# Side chains at the interface of a minibinder and a CBS-domain protein

The target was a signal transduction protein with CBS domains from Gammaproteobacteria.

Target sequence: MESIKVADYMHRKIVTLSPKMTLTGALKVLLDNQLTGAPVVDAHGMLAGFISEQDMIKRLLSASYHNSEFSYVSDLMRTEVLTVAPDDSVVEIAQMMAQQKPKIYPVCLDDRVVGIIDRHDIMRAIYNHLSKNHNVI

Starting binder sequence: MSPRERRRRQRRLRRQRRELLRRARAARRAGDPARVTALLFELLAVEDEAIDDDEVWPEVLAAFLEFL

The predicted pose of the binder on its target:
Amino acid sequence: MESIKVADYMHRKIVTLSPKMTLTGALKVLLDNQLTGAPVVDAHGMLAGFISEQDMIKRLLSASYHNSEFSYVSDLMRTEVLTVAPDDSVVEIAQMMAQQKPKIYPVCLDDRVVGIIDRHDIMRAIYNHLSKNHNVI
Amino acid sequence: MSPRERRRRQRRLRRQRRELLRRARAARRAGDPARVTALLFELLAVEDEAIDDDEVWPEVLAAFLEFL
């Protein structure tokens, strides 16, 4: 089978967040790295959760008009995270993204985070496919 | 970008997507794979422009999935 694999397009050197970070600190990390979300990992590299820029902004905007409280990543992160494996098909990830599912996926092997794959990676895969296959798609 | 500007951009991108998809389907029915490929490259430019739009980008991606 000549499927396009997640391992071929995933990023292996990824930005991760800690459960103990403040939301403002974590948001700064995402913004400084032009990311829309990141996996939350523990000290052993195991996936603890996932948090998005959008979720953090919504929480901070809600809090800013009622009080000055800030929360930690662990207070807001999703602990039920959709993940993918290195040997998964990029087409399957694209199908999930098109169905309003997350647009960033931790890539995991035995619950260890080994990479991340996002919208930019999917576009790169499509471009490369079209460039190699100028016949019927 | 203001909300008005964002909605105008979304409407333009959605129109471009609809037109390109209609033409790509017609080219596929005509048995013209080179034409389909060319139209999909045009659609890729729409997808790139929509990359940060959480509403439009998935719609453009879904159009690609019809042809992958």
């Amino acid at each position: 089978m000549e499927s396009i694999k997640v391992a071929d397009y995933m990023h292996r050197k990824i930005v991760t967040l800690s459960p103990k970070m403040t939301l403002t600190g974590a948001l700064k990390v995402l913004l400084d790295n032009q990311l829309t979300g990141a996996p939350v990992v523990d000290a052993h590299g195991m996936l603890a959760g996932f948090i998005s820029e959008q979720d953090m902004i919504k929480r901070l905007l809600s809090a800013s008009y009622h009080n000055s409280e800030f929360s930690y990543v662990s207070d807001l992160m999703r602990t039920e995270v959709l993940t993918v494996a290195p040997d998964d098909s990029v087409v399957e990830i694209a199908q999930m993204m098109a169905q309003q599912k997350p647009k960033i996926y931790p890539v995991c092997l035995d619950d260890r985070v080994v990479g991340i794959i996002d919208r930019h990676d999917i576009m790169r895969a499509i471009y490369n496919h079209l460039s190699k296959n100028h016949n019927v798609i | 970008m203001s909300p008005r500007e964002r909605r105008r951009r979304q409407r333009r991108l959605r129109r471009q997507r609809r037109e390109l998809l209609r033409r790509a389907r017609a080219a596929r029915r005509a048995g013209d794979p080179a034409r389909v490929t060319a139209l999909l490259f045009e659609l890729l430019a729409v997808e790139d422009e929509a990359i940060d739009d959480d509403e439009v980008w998935p719609e453009v991606l879904a159009a690609f999935l019809e042809f992958l």

All structures and binding outcomes described here were computed, and none was measured in the lab.

## Helix 2 and the loop that follows

The first mutant combined A34E and D48E, both on the binder's helix 2. A34 had only grazed the target's H134, while D48 lay against the target's M123. Compared with the starting design, the pair was predicted to bind better.

Each glutamate made much the same contact as the residue it replaced, so the contacts did not explain the gain, and neither substitution could be credited alone. Both were carried into the parent, meaning the best design so far and the base for the next mutant.

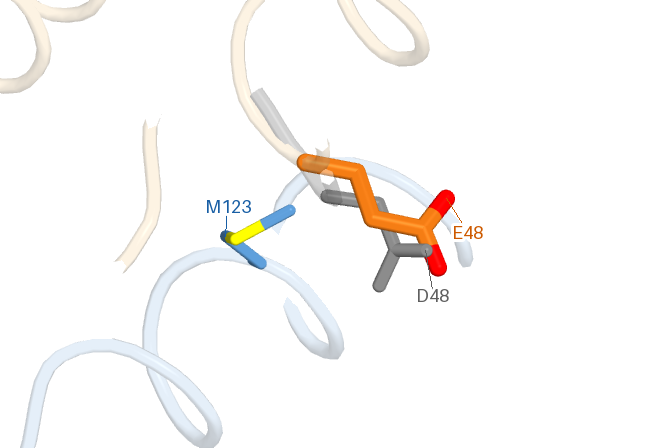
D48E beside the target's M123, with the old side chain in gray, the new one in orange and the target residue in blue. In every panel, a dashed line is a polar contact in that particular model; the text counts only contacts that most of the models share.

D54Q removed the charge from a binder loop residue that had formed a salt bridge with the target's R119. By the prediction, this left the binder holding on far less tightly. The mutant could not be placed reliably on the target, so there were no new contacts to inspect. Glutamine can form hydrogen bonds but cannot offset an arginine's positive charge, which suggested that the loop needed an acid here.

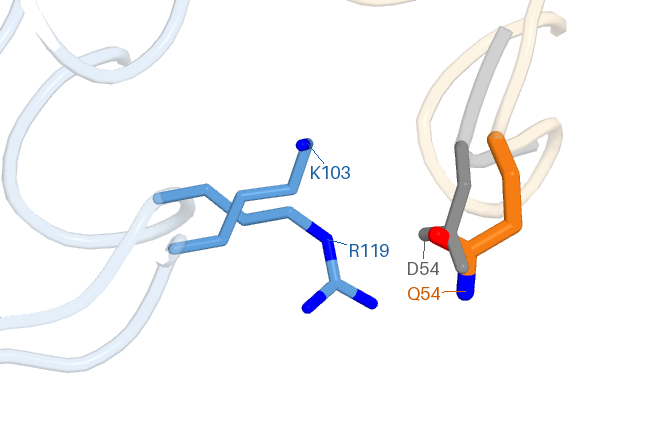
D54Q with the target's K103 and R119.

F41M replaced a helix 2 phenylalanine that had rested on the target's Y127 and L130. The bottom line was much poorer predicted binding. Methionine reached the same target residues, so the identity of its neighbors offered no explanation. Perhaps its slender, flexible chain filled the space less snugly than the ring had, or cost more to hold still.

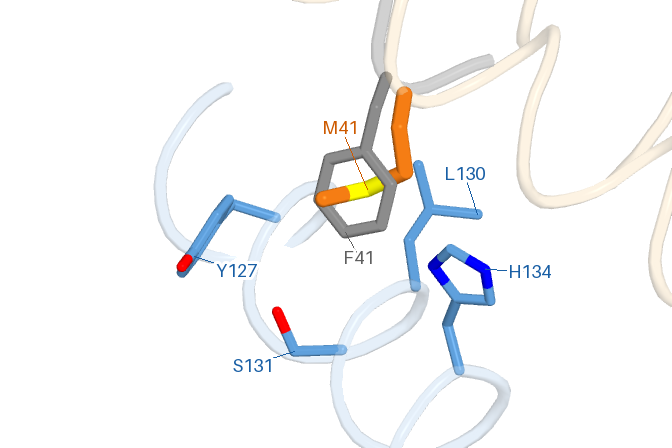
F41M among the target's Y127, L130, S131 and H134.

## Helix 3 and its neighbors

D52E and L65N came together. In the binder's loop, D52 had just brushed the target's R119, while L65 on helix 3 sat against the target's A94 and Q95. This mutant showed a large loss of predicted affinity, and no dependable bound structure emerged. Putting a polar amide in place of a packed leucine seemed the likelier cause, although the longer acid at position 52 could have contributed.

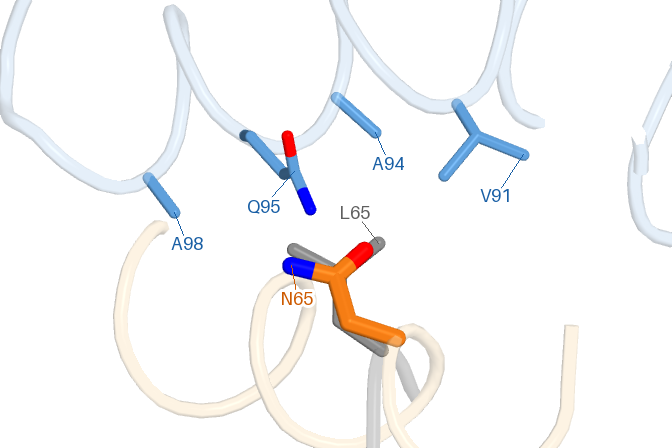
L65N with the target's V91, A94, Q95 and A98.

Next came W57Y on the binder's helix 3, where tryptophan had spanned the target's M97, R119 and M123. Modelled binding was diminished by the substitution. Tyrosine still met M97 and R119 but no longer packed against M123. That missing hydrophobic contact may have mattered, as may the difficulty of accommodating a hydroxyl group, which needs water or another hydrogen-bond partner.

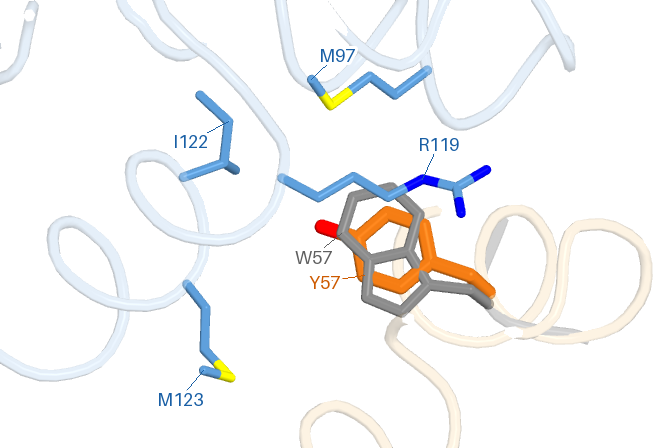
W57Y near the target's M97, R119, I122 and M123.

L44V shortened a helix 2 side chain that had leaned on the target's Y127, and its companion E55D altered a loop residue with no lasting target contact. Introducing the pair brought a steep decline in predicted binding.

Valine only skimmed the target's M123, Y127 and L130, and the binder's D55 remained unengaged. Suspicion therefore fell on L44V, though it was not tested alone: valine has less reach than leucine and is less comfortable in a helix.

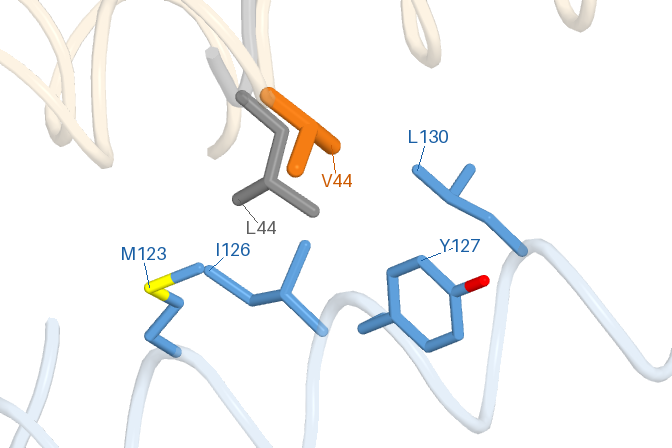
L44V facing the target's M123, I126, Y127 and L130.

L68Y changed the binder's C-terminal residue, which had nestled against the target's M1 and I126. Set against the parent, this mutant was predicted to bind worse. Tyrosine traded those partners for the target's V91 and H129. The larger, more polar side chain may have fitted leucine's spot poorly and gained too little from its new surroundings to compensate.

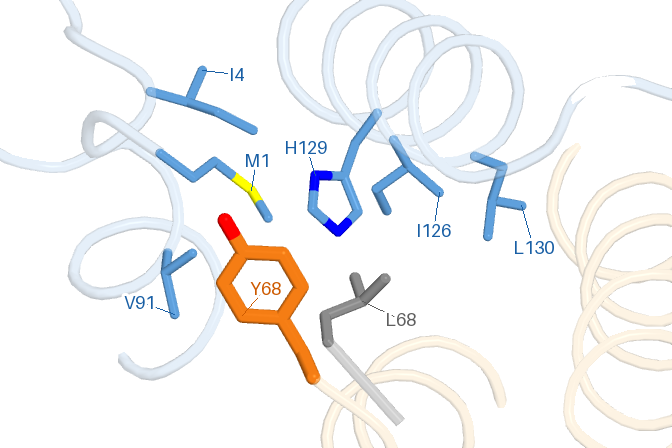
L68Y with target residues including M1, V91, I126 and H129.

## The surface from the target's R119 to L130

L40Y and F41H altered adjacent residues on the binder's helix 2. Both had touched the target's L130, and F41 also lay on the target's Y127. Together, the substitutions were expected to leave the binder much more loosely attached.

Tyrosine stayed on L130, but histidine made no persistent contact with the target. The binder's F64 picked up the target's M123 and L130, and its L68 also reached L130, without rescuing the design. Lost hydrophobic packing at position 41 was a plausible cause, with the tyrosine's share unknown.

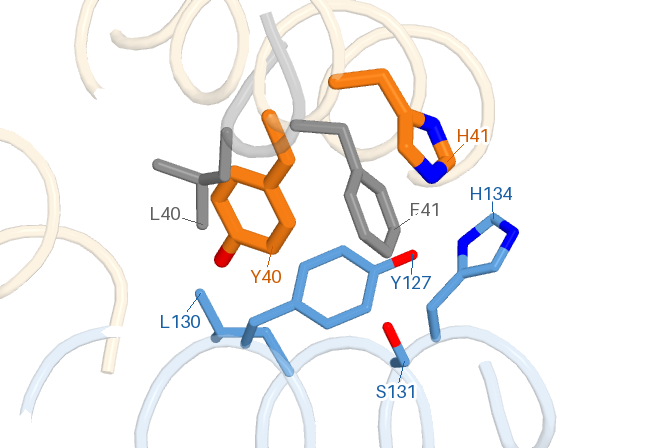
L40Y and F41H beside the target's Y127, L130, S131 and H134.

W57F put a different ring in place of the binder tryptophan that had covered the target's M97, R119 and M123. The upshot was improved predicted binding, and W57F joined A34E and D48E in the parent.

Phenylalanine gave up M97 while holding on to R119 and M123. Tyrosine, which differs from it by a single hydroxyl, had instead let go of M123 and fared worse. The comparison suggested that a compact, wholly nonpolar ring lying against M123 suited this site.

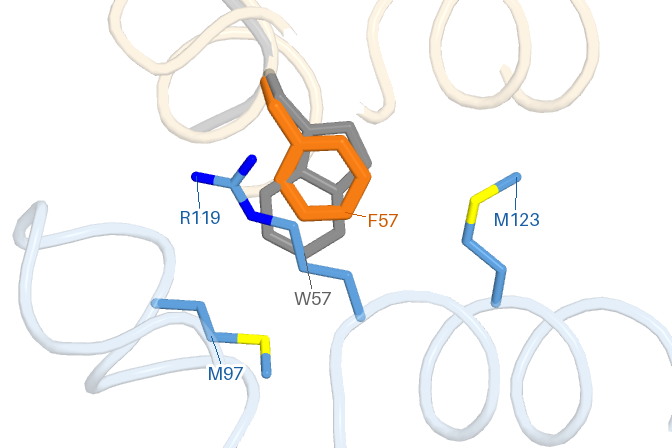
W57F with the target's M97, R119 and M123.

E47K reversed the charge of a helix 2 residue that had lain alongside the target's M123. The mutant suffered a large loss in predicted affinity.

Lysine still touched M123, and the binder's F64 now did too. However, binder L44 lost its contact with the target's I126, and binder E48 came away from M123. The lysine may have unsettled the nearby packing, or its positive charge may have been unwelcome on a target helix that also carried R119.

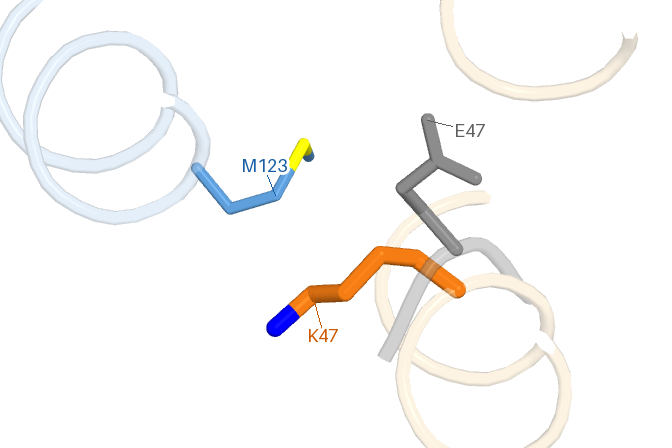
E47K next to the target's M123.

The next mutant carried F41R and E48R. In this parent, the binder's F41 had contacted the target's Y127, L130 and S131, while its E48 had rested on the target's M123. Computed binding was weakened by the pair.

R41 exchanged the ring's packing for a hydrogen bond to the backbone of L130, and R48 scarcely reached M123. The new bond probably did not repay the lost packing, although the effects of the two arginines could not be separated.

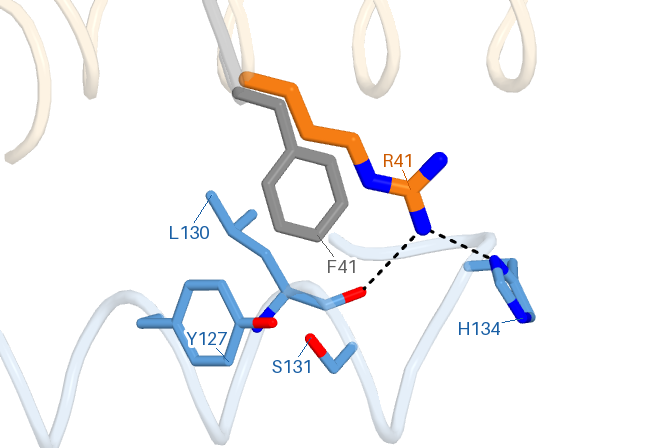
F41R among the target's Y127, L130, S131 and H134.

## Across helices 2 and 3

E47A and F64I trimmed a side chain on each of these binder helices. E47 had lain against the target's M123, and F64 against the target's I126. Introducing both gave an improvement in predicted binding, and this mutant became the parent.

Alanine kept the M123 contact despite its size, whereas isoleucine only grazed I126. One reading was that a small, helix-friendly residue suited the nonpolar methionine better than a charged one did. Isoleucine might also have eased the fit, so the credit belonged to the pair.

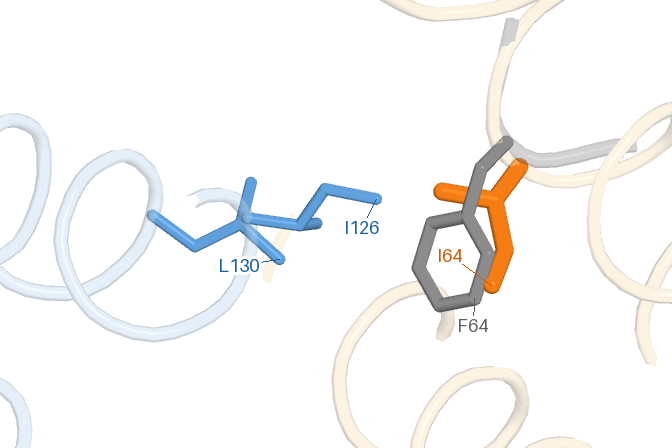
F64I near the target's I126 and L130.

F57D and L61H both fell on the binder's helix 3. F57 had covered the target's R119 and M123, and L61 had been tucked against the target's A94, M97 and A98. Relative to the parent, predicted binding was far worse, and the calculation settled on no trustworthy arrangement of the complex. Polar side chains are costly to pull out of water, and this largely nonpolar surface probably offered them little in return. Either substitution, or both, could have been responsible.

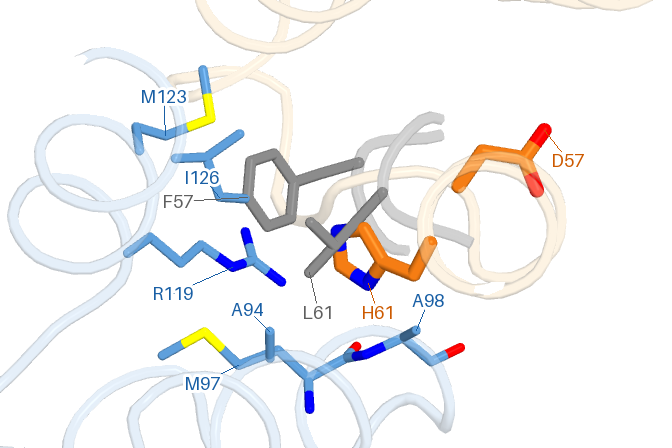
F57D and L61H, laid onto the parent's pose, with target residues including A94, M97, A98, R119 and M123.

A47R placed a long, positive side chain where the binder's alanine had touched the target's M123. In the prediction, it left the binder gripping the target far less tightly.

Arginine kept that contact, and others appeared: binder L44 with target L130, binder F57 with target M97, and binder L61 with target M123. These additions did not explain the decline. Since lysine had also fared badly here while the fairly long glutamate was tolerated, positive charge seemed a likelier problem than length alone.

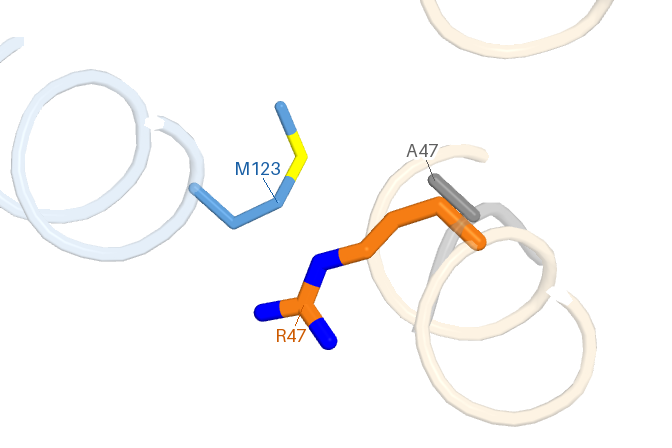
A47R beside the target's M123.

L40W enlarged a binder residue that had sat on the target's L130, while L65S shrank one that had met the target's A94 and Q95. The net result was much poorer modelled binding.

Tryptophan remained on L130, but serine hardly reached A94. The binder's L61 also lost the target's A98, and its L68 moved from the target's M1 to V91. As in the mutant containing L65N, a polar residue at position 65 may have loosened helix 3, though in both cases a second substitution clouded the picture.

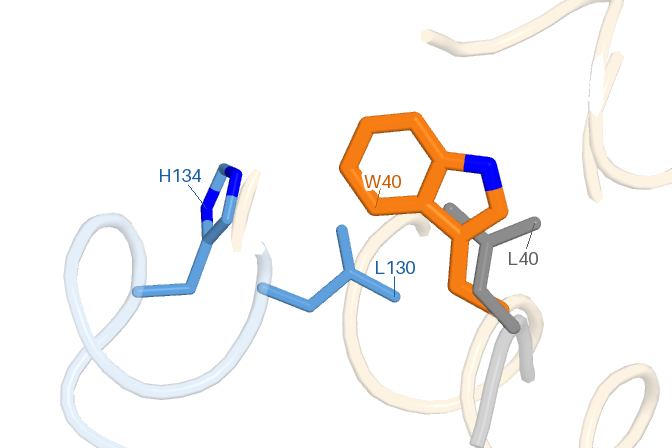
L40W with the target's L130 and H134.

T37L and L40A were examined together on the binder's helix 2, where T37 had touched the target's H134 and L40 the target's L130. Predicted binding was essentially unaffected, and the parent was retained.

L37 reached both H134 and L130, alanine still met L130, and the binder's L68 gained a contact there too. Either position 40 did not need much bulk, or the added leucine made up for what was removed.

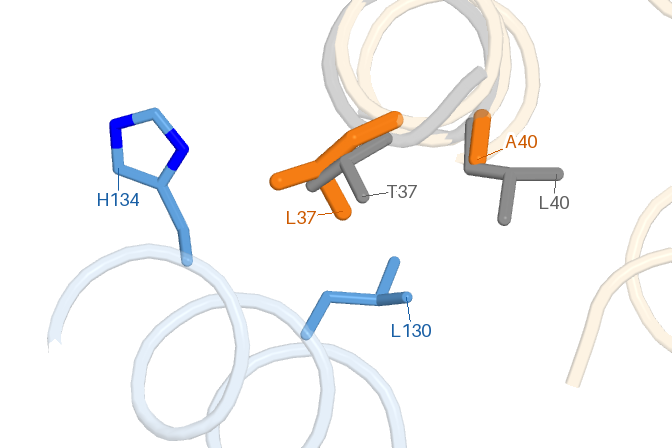
T37L and L40A near the target's L130 and H134.

L65M swapped out the helix 3 leucine that had rested against the target's A94 and Q95. Introducing it produced no real shift in predicted binding, so leucine stayed. Methionine held on to A94 without packing against Q95. Alongside the asparagine and serine mutants, this suggested that what counted was a sizeable nonpolar side chain over A94, with some freedom in its shape.

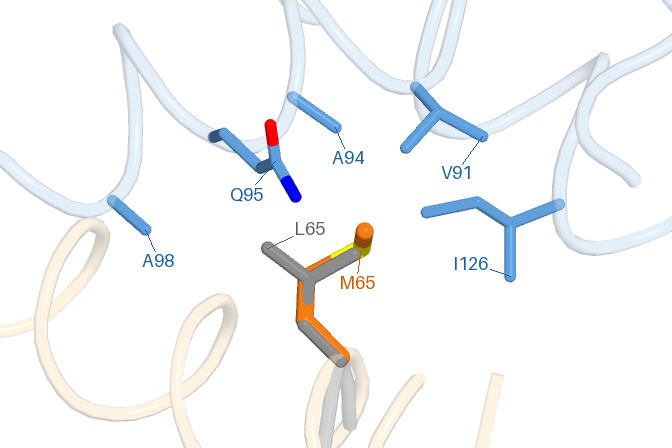
L65M among the target's V91, A94, Q95, A98 and I126.

F41L was paired with E42Q on the binder's helix 2. F41 had lain across the target's Y127 and L130, while E42 had no consistent partner on the target. Predicted binding came out about equal to the parent's, and neither substitution was kept.

Leucine preserved the ring's contacts, suggesting that position 41 need not be aromatic. Its branched shape may have filled the site better than methionine's. In the binder's loop, D54 lost its salt bridge to the target's R119 while the backbone of D53 gained a hydrogen bond to that arginine, perhaps in compensation.

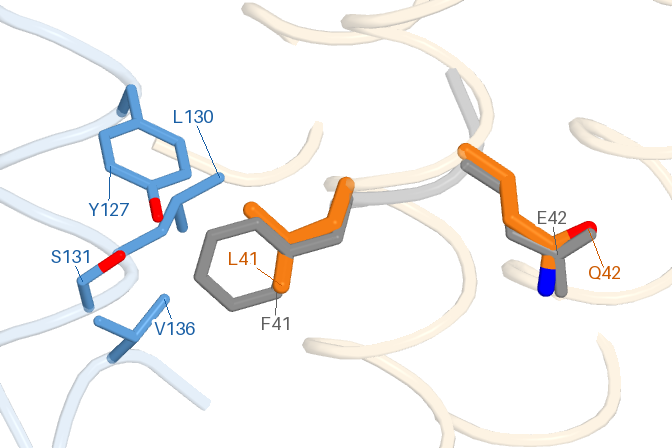
F41L and E42Q with the target's Y127, L130, S131 and V136.

## The whole interface

The best design carried A34E, E47A, D48E, W57F and F64I. It was predicted to bind far better than the starting design, and its interface was modelled with confidence.

Its sequence: MSPRERRRRQRRLRRQRRELLRRARAARRAGDPERVTALLFELLAVAEEAIDDDEVFPEVLAAILEFL

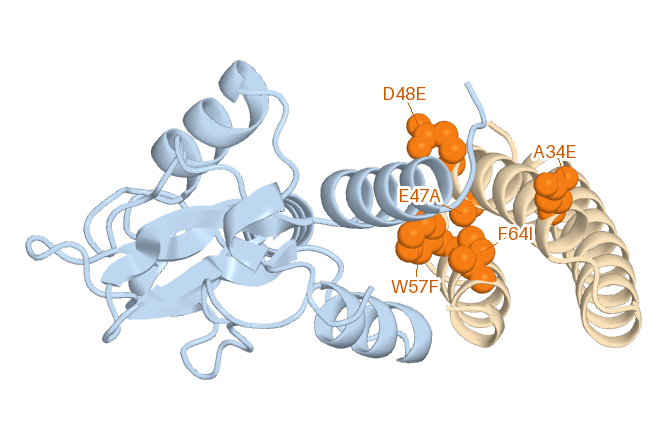
The complete final complex, with the target in pale blue, the binder in pale orange and the side chains that differ from the start as orange spheres.

The predictions favored a hydrophobic face spread over two binder helices. On helix 2, that meant phenylalanine or leucine at position 41 against the target's Y127 and L130, and leucine at 44 against its M123, I126 and Y127. On helix 3, it meant phenylalanine at 57 over the target's R119 and M123, with leucine at 61 and leucine or methionine at 65 around the target's A94. Leucine was preferred to tyrosine at the binder's terminal position 68.

Between the helices, the favored design kept an aspartate at 54 to pair with the target's K103 and R119, while binder I51, which was never varied, held R119 through a backbone hydrogen bond. Alanine at 47 did well in combination with isoleucine at 64, and positions 37 and 40 allowed some trading of bulk.

The predictions argued against positive charge at binder position 47, neutralizing D54, methionine at 41 and tyrosine at 57. On the less direct evidence of paired substitutions, they also favored avoiding a shorter side chain at 44 and polar residues at 41, 57, 61 and 65.